Designing a nanobody against UPF0102 protein BSZ40_04385

The target is UPF0102 protein BSZ40_04385 from Actinomycetes.

Target sequence: MDTPAERGRRGEDIAVQMLTDRGLHVLARNWRAGRRGELDIVAHDPAARALVFVEVKTRTSDAYGSPASAVTPPKYRRLRQLAAAWLECHPQQAPHVRIDVVEVRLRAGNVPLVTHLQGV

Starting nanobody: QLQLVESGGGLVQAGGSLRLSCTASGRTSVMGWFRQGPGKEREFVALILVVVDSTYYADSVKGRFTISRDNAKNTLYLQMNSLKSEDTAVYYCAASTYISVNVFNFGYWGKGTRVTVSS

A model of the two together, with the target as the first chain:
Amino acid sequence: MDTPAERGRRGEDIAVQMLTDRGLHVLARNWRAGRRGELDIVAHDPAARALVFVEVKTRTSDAYGSPASAVTPPKYRRLRQLAAAWLECHPQQAPHVRIDVVEVRLRAGNVPLVTHLQGV
Amino acid sequence: QLQLVESGGGLVQAGGSLRLSCTASGRTSVMGWFRQGPGKEREFVALILVVVDSTYYADSVKGRFTISRDNAKNTLYLQMNSLKSEDTAVYYCAASTYISVNVFNFGYWGKGTRVTVSS
């Protein structure tokens, strides 16, 4: 069984692959706003004309029942703060801003399951 | 229309090694290996994410099998070491393209190559 860090990296790699296949352009991974925290993925969605901040949630099927897909209100507020920090450092490149969640469920004997929740 | 052609199967003694190959006729997003043993359902073995160049293995083969890809030859490999009788199966190459809605919805399959591990 992988360590939590290894699982997180696998989930993030899967998310990047899926977002790229859907036409998004990844601008940054694991972008740190000093001591305020970290954004998992920042991407541009040209079809939606949006800058997208993507939270990746990685789980194992042997550790969970039904996976939770929504972020908690404190986590959502945190993501908004980090998105604002990104925008302070990078002039906005798109007219819209969006927060997405990619949930990755790693399975010991099967391919991963991936869910993309747009605009949470 | 993506075509996948496997090769490299055969008879090998337990503890031995074998390398499978799969040549793809076009671009892929995810490539992988699956297998079906006698009287069993098809099961996942390994996959590689082509863009990020990252690998994922079933627990039963982790540490013994290595998936890799040669971009110039558009060829996927499965190096199988420390083979056991339980590894006896028809091995299938599978792929998903970058236009797929779900990167793990493997819509393209080879015809398979047989691996027999004798004890």

All structures and binding outcomes here are computed predictions, and experiments might show something different.

1. Problem: What is the expected effect of the binder swap F104S on the starting design? Solution: Binding is likely much weaker, so the start remains the working design. Binder Phe104 rests against target Ile14, Val111, Pro112 and Val114, whereas the serine variant has no reliable pose. A small polar side chain probably cannot cover this hydrophobic patch.

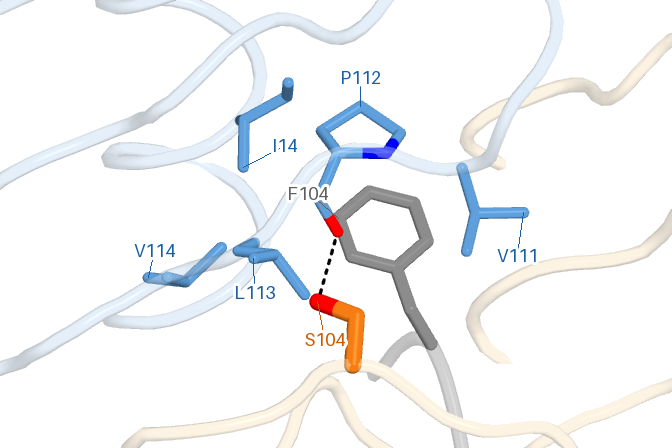
F104S beside target Ile14, Val111, Pro112 and Val114, with the old side chain gray, the new one orange and target residues blue. Throughout, dashed lines are the polar contacts of just the one model drawn; the text follows the consensus of the predictions, so the two can differ.

2. Problem: Can N102D be made without losing binding? Solution: Yes, predicted binding improves, and this becomes the working design. Neither asparagine nor aspartate at binder position 102 touches the target consistently, so contacts do not explain the gain.

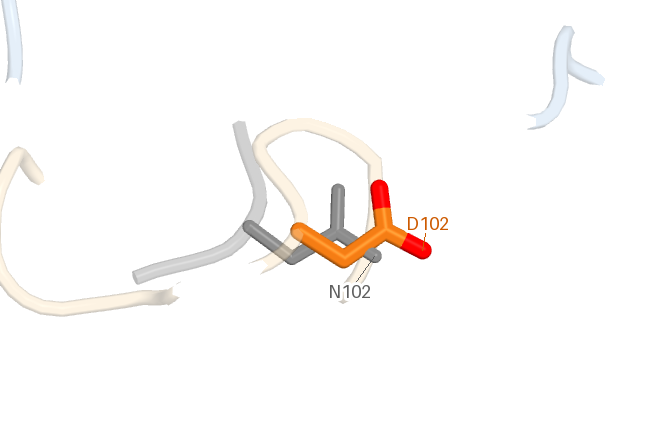
N102D, with no target residue near enough to draw.

3. Problem: Is V52T a gain-of-binding swap? Solution: No, predicted binding falls sharply, and it is discarded. Binder Val52 lies against target helix residues Asp13, Val16 and Gln17, with a backbone hydrogen bond to Gln17. Threonine leaves the pose uncertain. It replaces a methyl group with a hydroxyl, which may be unwelcome among these particular neighbours.

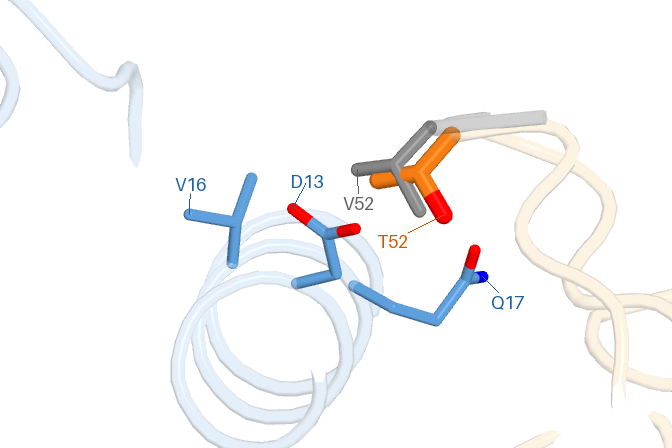
V52T beside target Asp13, Val16 and Gln17.

4. Problem: How should V52I compare with the working design? Solution: Binding is likely far weaker, so binder Val52 stays. Isoleucine is also hydrophobic, yet valine's helix contacts give way to an unresolved pose. The extra carbon may crowd the site.

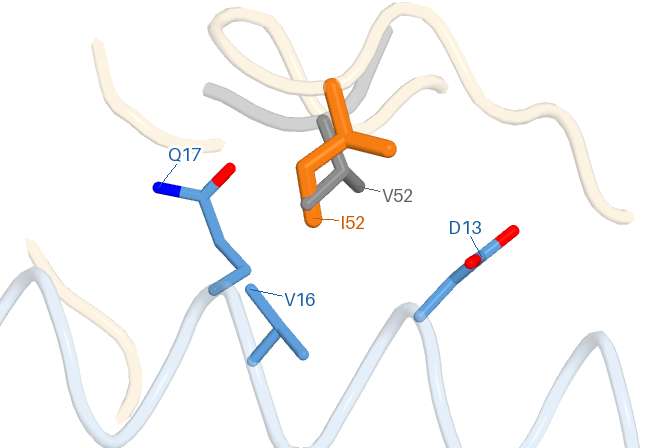
V52I near target Asp13, Val16 and Gln17.

5. Problem: Can L49Y be introduced without sacrificing binding? Solution: No, a large drop is predicted, and it is rejected. Binder Leu49 sits against target Asp13, Ile14 and Gln17, while the tyrosine variant cannot be placed with confidence. Its rigid ring may be too bulky here.

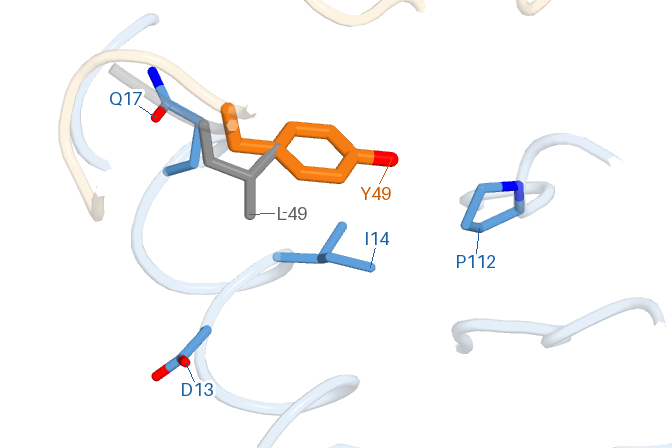
L49Y with target Asp13, Ile14, Gln17 and Pro112.

6. Problem: Do L49Y, V50Y and S54Y together gain binding? Solution: No, modelled binding is much worse, and none is kept. Besides the binder's Leu49 contacts, its Val50 backbone hydrogen-bonds to target Gln17 and its Ser54 to target Asp13. No dependable pose emerges with the tyrosines. L49Y is already damaging alone, so the other swaps cannot be judged.

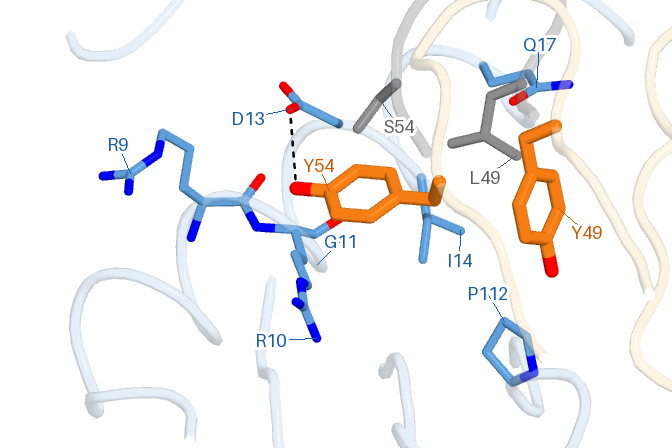
L49Y and S54Y near target Arg10, Asp13, Ile14 and Gln17.

7. Problem: What is expected from combining S29Y, V52Q and V103N? Solution: Binding is likely severely impaired, and the working design stands. Binder Ser29 hydrogen-bonds to target Gln17 and Asp21, binder Val52 lies on the same helix, and binder Val103 meets target Met18. Replacing all three leaves no trustworthy pose, and the blame cannot be divided.

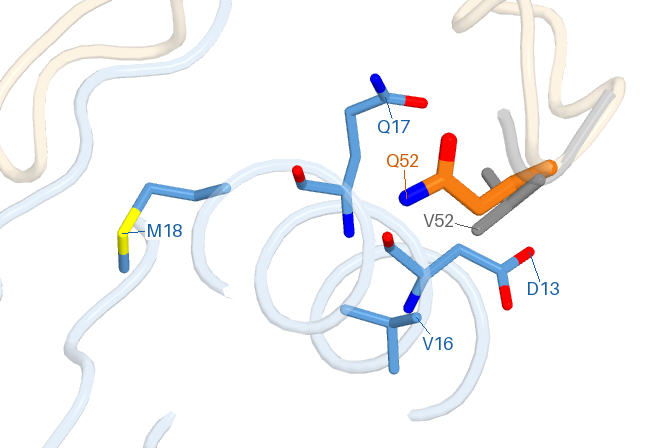
V52Q, overlaid on the earlier pose, with target Asp13, Val16, Gln17 and Met18.

8. Problem: Can V101Q be made without costing binding? Solution: No, binding likely drops, so valine stays. Binder Val101 hydrogen-bonds through its backbone to target Arg22, whereas glutamine only grazes target Arg22, Val114, Thr115 and His116. Binder Ser29 also loses its backbone bond to target Gln17. A new bond from binder Tyr56 to the target's Asn110 backbone apparently does not compensate.

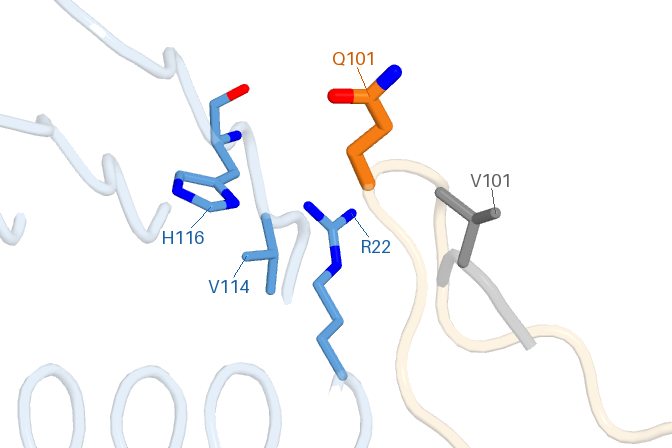
V101Q, with the old binder overlaid on the new pose, near target Arg22, Val114 and His116.

9. Problem: Is the design with Y56F, F104Y and F106M a gain-of-binding variant? Solution: No, a large loss is predicted, and it is dropped. Binder Tyr56 contacts target Leu106, Val111 and Pro112 and hydrogen-bonds to the target's Arg107 backbone. Binder Phe104 covers the hydrophobic patch, while binder Phe106 merely brushes target Val111. The variant has no convincing pose. Removing the hydroxyl at 56 or adding one at 104 could be responsible, but neither is isolated.

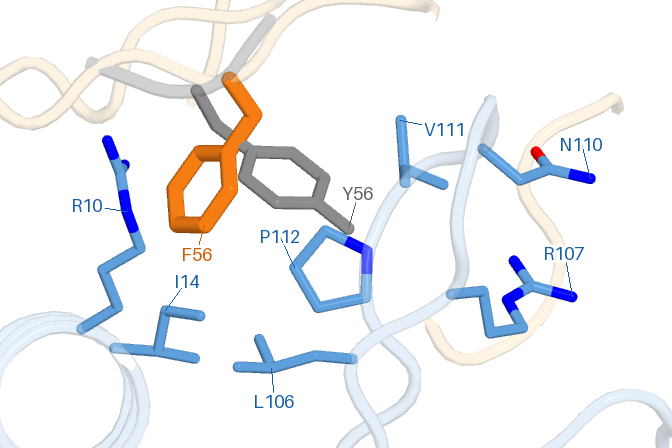
Y56F among target Arg10, Leu106, Arg107, Val111 and Pro112.

10. Problem: How is F104A expected to affect binding? Solution: It likely weakens it, so binder Phe104 stays. Of the patch, alanine reaches only target Val111. The pose shifts, and binder Tyr56 trades its bond to the target's Arg107 backbone for one to the target's Arg10 backbone. The phenyl ring thus seems to help position the nanobody.

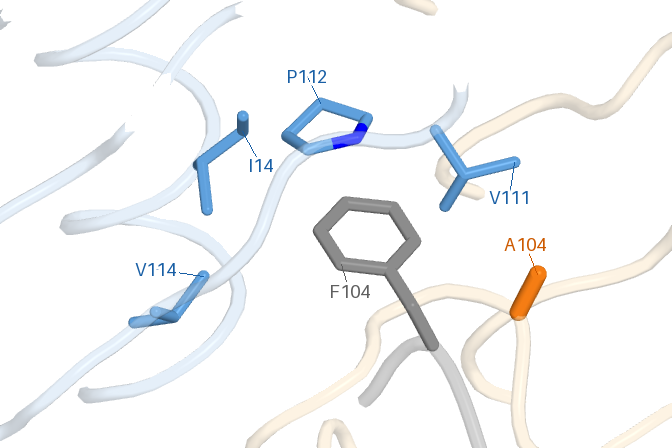
F104A facing target Ile14, Val111, Pro112 and Val114.

11. Problem: Can Y98G be introduced without losing binding? Solution: Yes, binding is predicted to improve, and the swap joins the working design. Binder Tyr98 leans on target Asp21, which glycine scarcely reaches. That contact may be unhelpful, or glycine's flexibility may let the loop settle better.

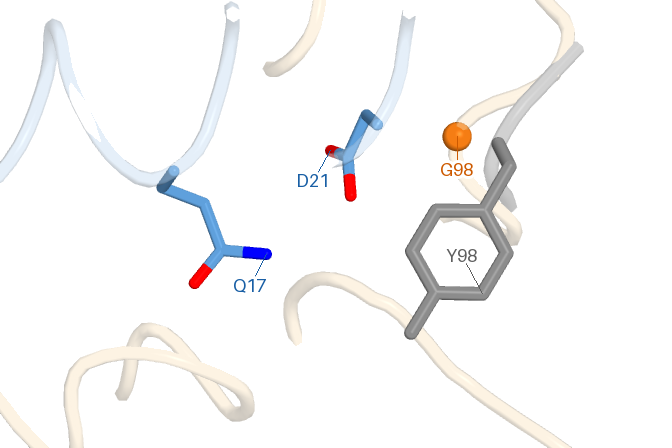
Y98G near target Gln17 and Asp21.

12. Problem: Does G98K count as a gain of binding? Solution: No, predicted binding declines, so glycine stays. Lysine presses on target Asp21 without forming a salt bridge, despite their opposite charges. Binder Ile99 gains helix contacts, but backbone bonds from binder Ser29 to target Gln17 and from binder Val101 to target Arg22 disappear, apparently a poor exchange.

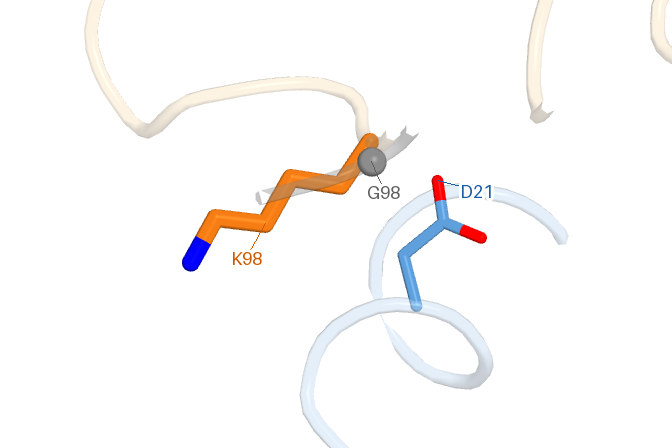
G98K beside target Asp21.

13. Problem: What outcome is expected for G98A? Solution: Binding is likely impaired, and glycine again stays. Alanine touches target Asp21, and binder Ile99 meets target Gln17 and Met18, but binder Val50 and Val101 lose their backbone bonds to the helix. Since tyrosine, lysine and alanine all trail glycine, even a small side chain here may disturb the loop.

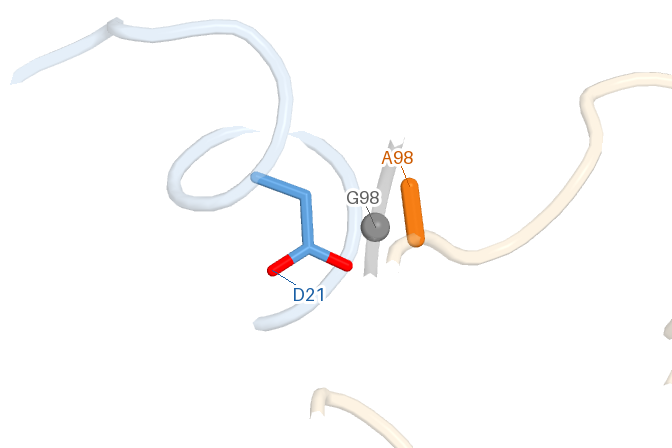
G98A beside target Asp21.

14. Problem: Can V52K, Y56V and F104M be combined without harming binding? Solution: No, computed binding drops steeply, and all are discarded. Binder Lys52 keeps only target Asp13 from valine's contacts and approaches the similarly positive target Arg29. Binder Val56 touches target Arg10 and Pro112 but lacks the bond to target Arg107, and binder Met104 reaches only target Pro112. Repulsion and thinner packing may both contribute.

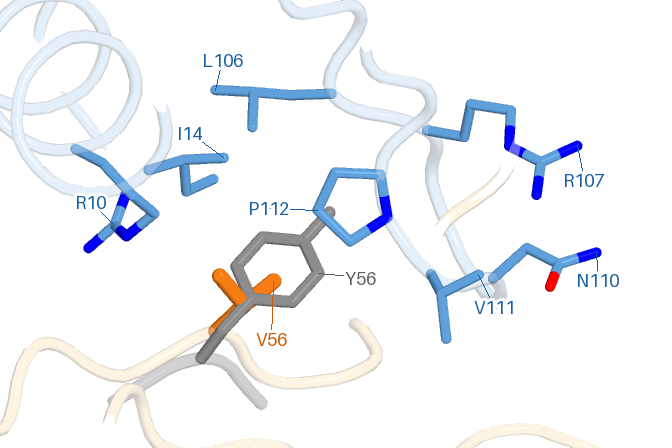
Y56V among target Arg10, Leu106, Arg107, Val111 and Pro112.

15. Problem: Should S29R be considered a gain-of-binding swap? Solution: No, predicted binding is far weaker, so serine stays. Arginine forms a salt bridge with target Asp21, but serine's side-chain bond to target Gln17 goes, as does binder Val50's backbone bond to that residue. The long side chain may disrupt a close hydrogen-bond network worth more than the charge pair.

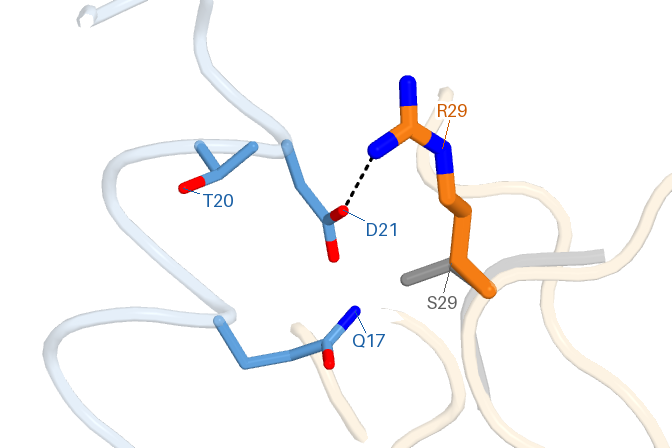
S29R with target Gln17, Thr20 and Asp21.

16. Problem: How should F104M alone compare with the working design? Solution: Binding is likely weaker, so phenylalanine stays. Methionine retains target Ile14, Val111 and Pro112 but misses Val114, and binder Ser29 loses its backbone bond to target Gln17. A flexible chain seems to fill this patch less well than a flat ring.

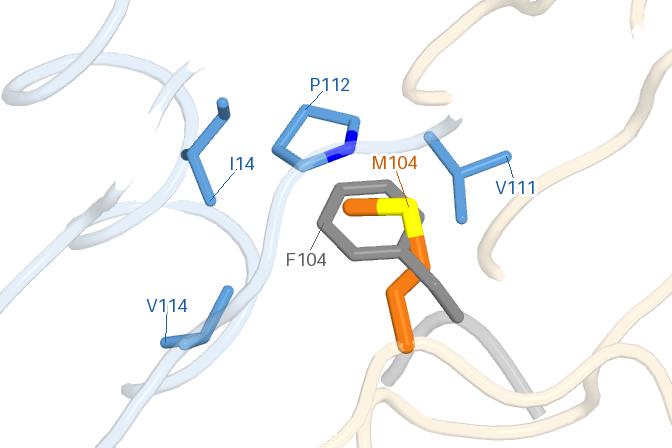
F104M facing target Ile14, Val111, Pro112 and Val114.

17. Problem: Can V51L, V52T and I99L be made together without losing binding? Solution: Yes, predicted binding improves, and all three are kept. Binder Leu51 preserves valine's contacts with target Gln17 and Thr20 and adds target Val16. Binder Thr52 retains only target Asp13, and binder position 99 makes no lasting contact before or after. Leucine may take over the coverage of target Val16, making the previously damaging V52T tolerable, but no single swap can be credited.

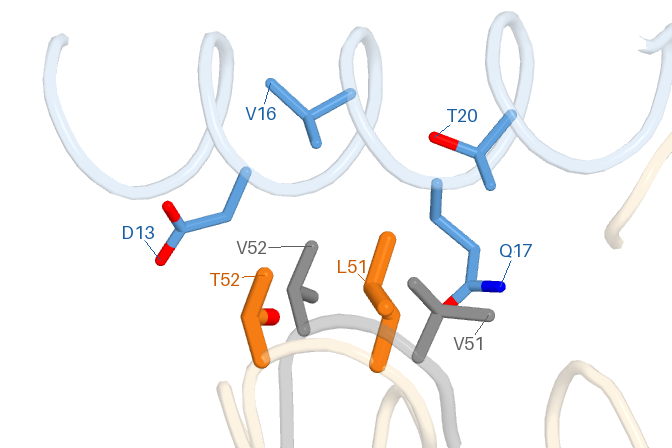
V51L and V52T along target Asp13, Val16, Gln17 and Thr20.

The best design overall is design 17, which carries V51L, V52T, Y98G, I99L and N102D and is predicted to bind far better than the start.

Final nanobody: QLQLVESGGGLVQAGGSLRLSCTASGRTSVMGWFRQGPGKEREFVALILVLTDSTYYADSVKGRFTISRDNAKNTLYLQMNSLKSEDTAVYYCAASTGLSVDVFNFGYWGKGTRVTVSS

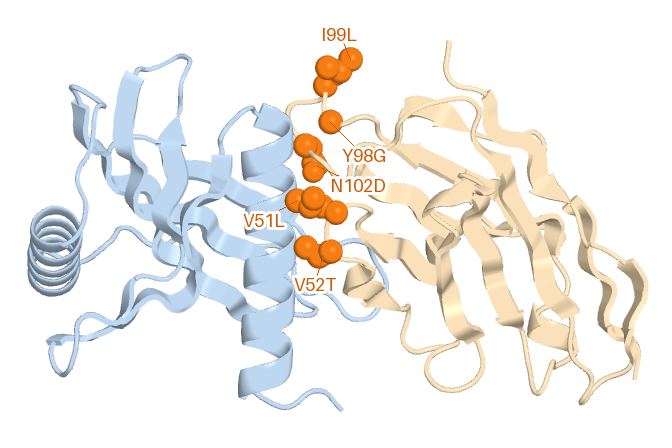
The final complex, with the target pale blue, the binder pale orange and side chains that differ from the start as orange spheres.

The predictions favor a binder that engages two neighbouring surfaces. On the target's hydrophobic patch of Ile14, Val111, Pro112 and Val114, they prefer binder Phe104 to serine, alanine or methionine. Binder Tyr56 adds ring packing and a hydrogen bond to the target's Arg107 backbone, although it is never changed alone.

Along the target helix from Asp13 to Arg22, the favored design places aliphatic side chains at binder positions 49, 51 and 101, small hydrogen-bonding serines at 29 and 54, and a compact residue at 52, with threonine succeeding there only alongside binder Leu51 and Leu99. Binder Gly98 and Asp102 are also favored despite making little or no contact.

The predictions argue against bulky replacements at binder positions 29 and 49, side chains at 98, and new contacts that come at the expense of backbone hydrogen bonds to target Arg22 or, in most cases, Gln17.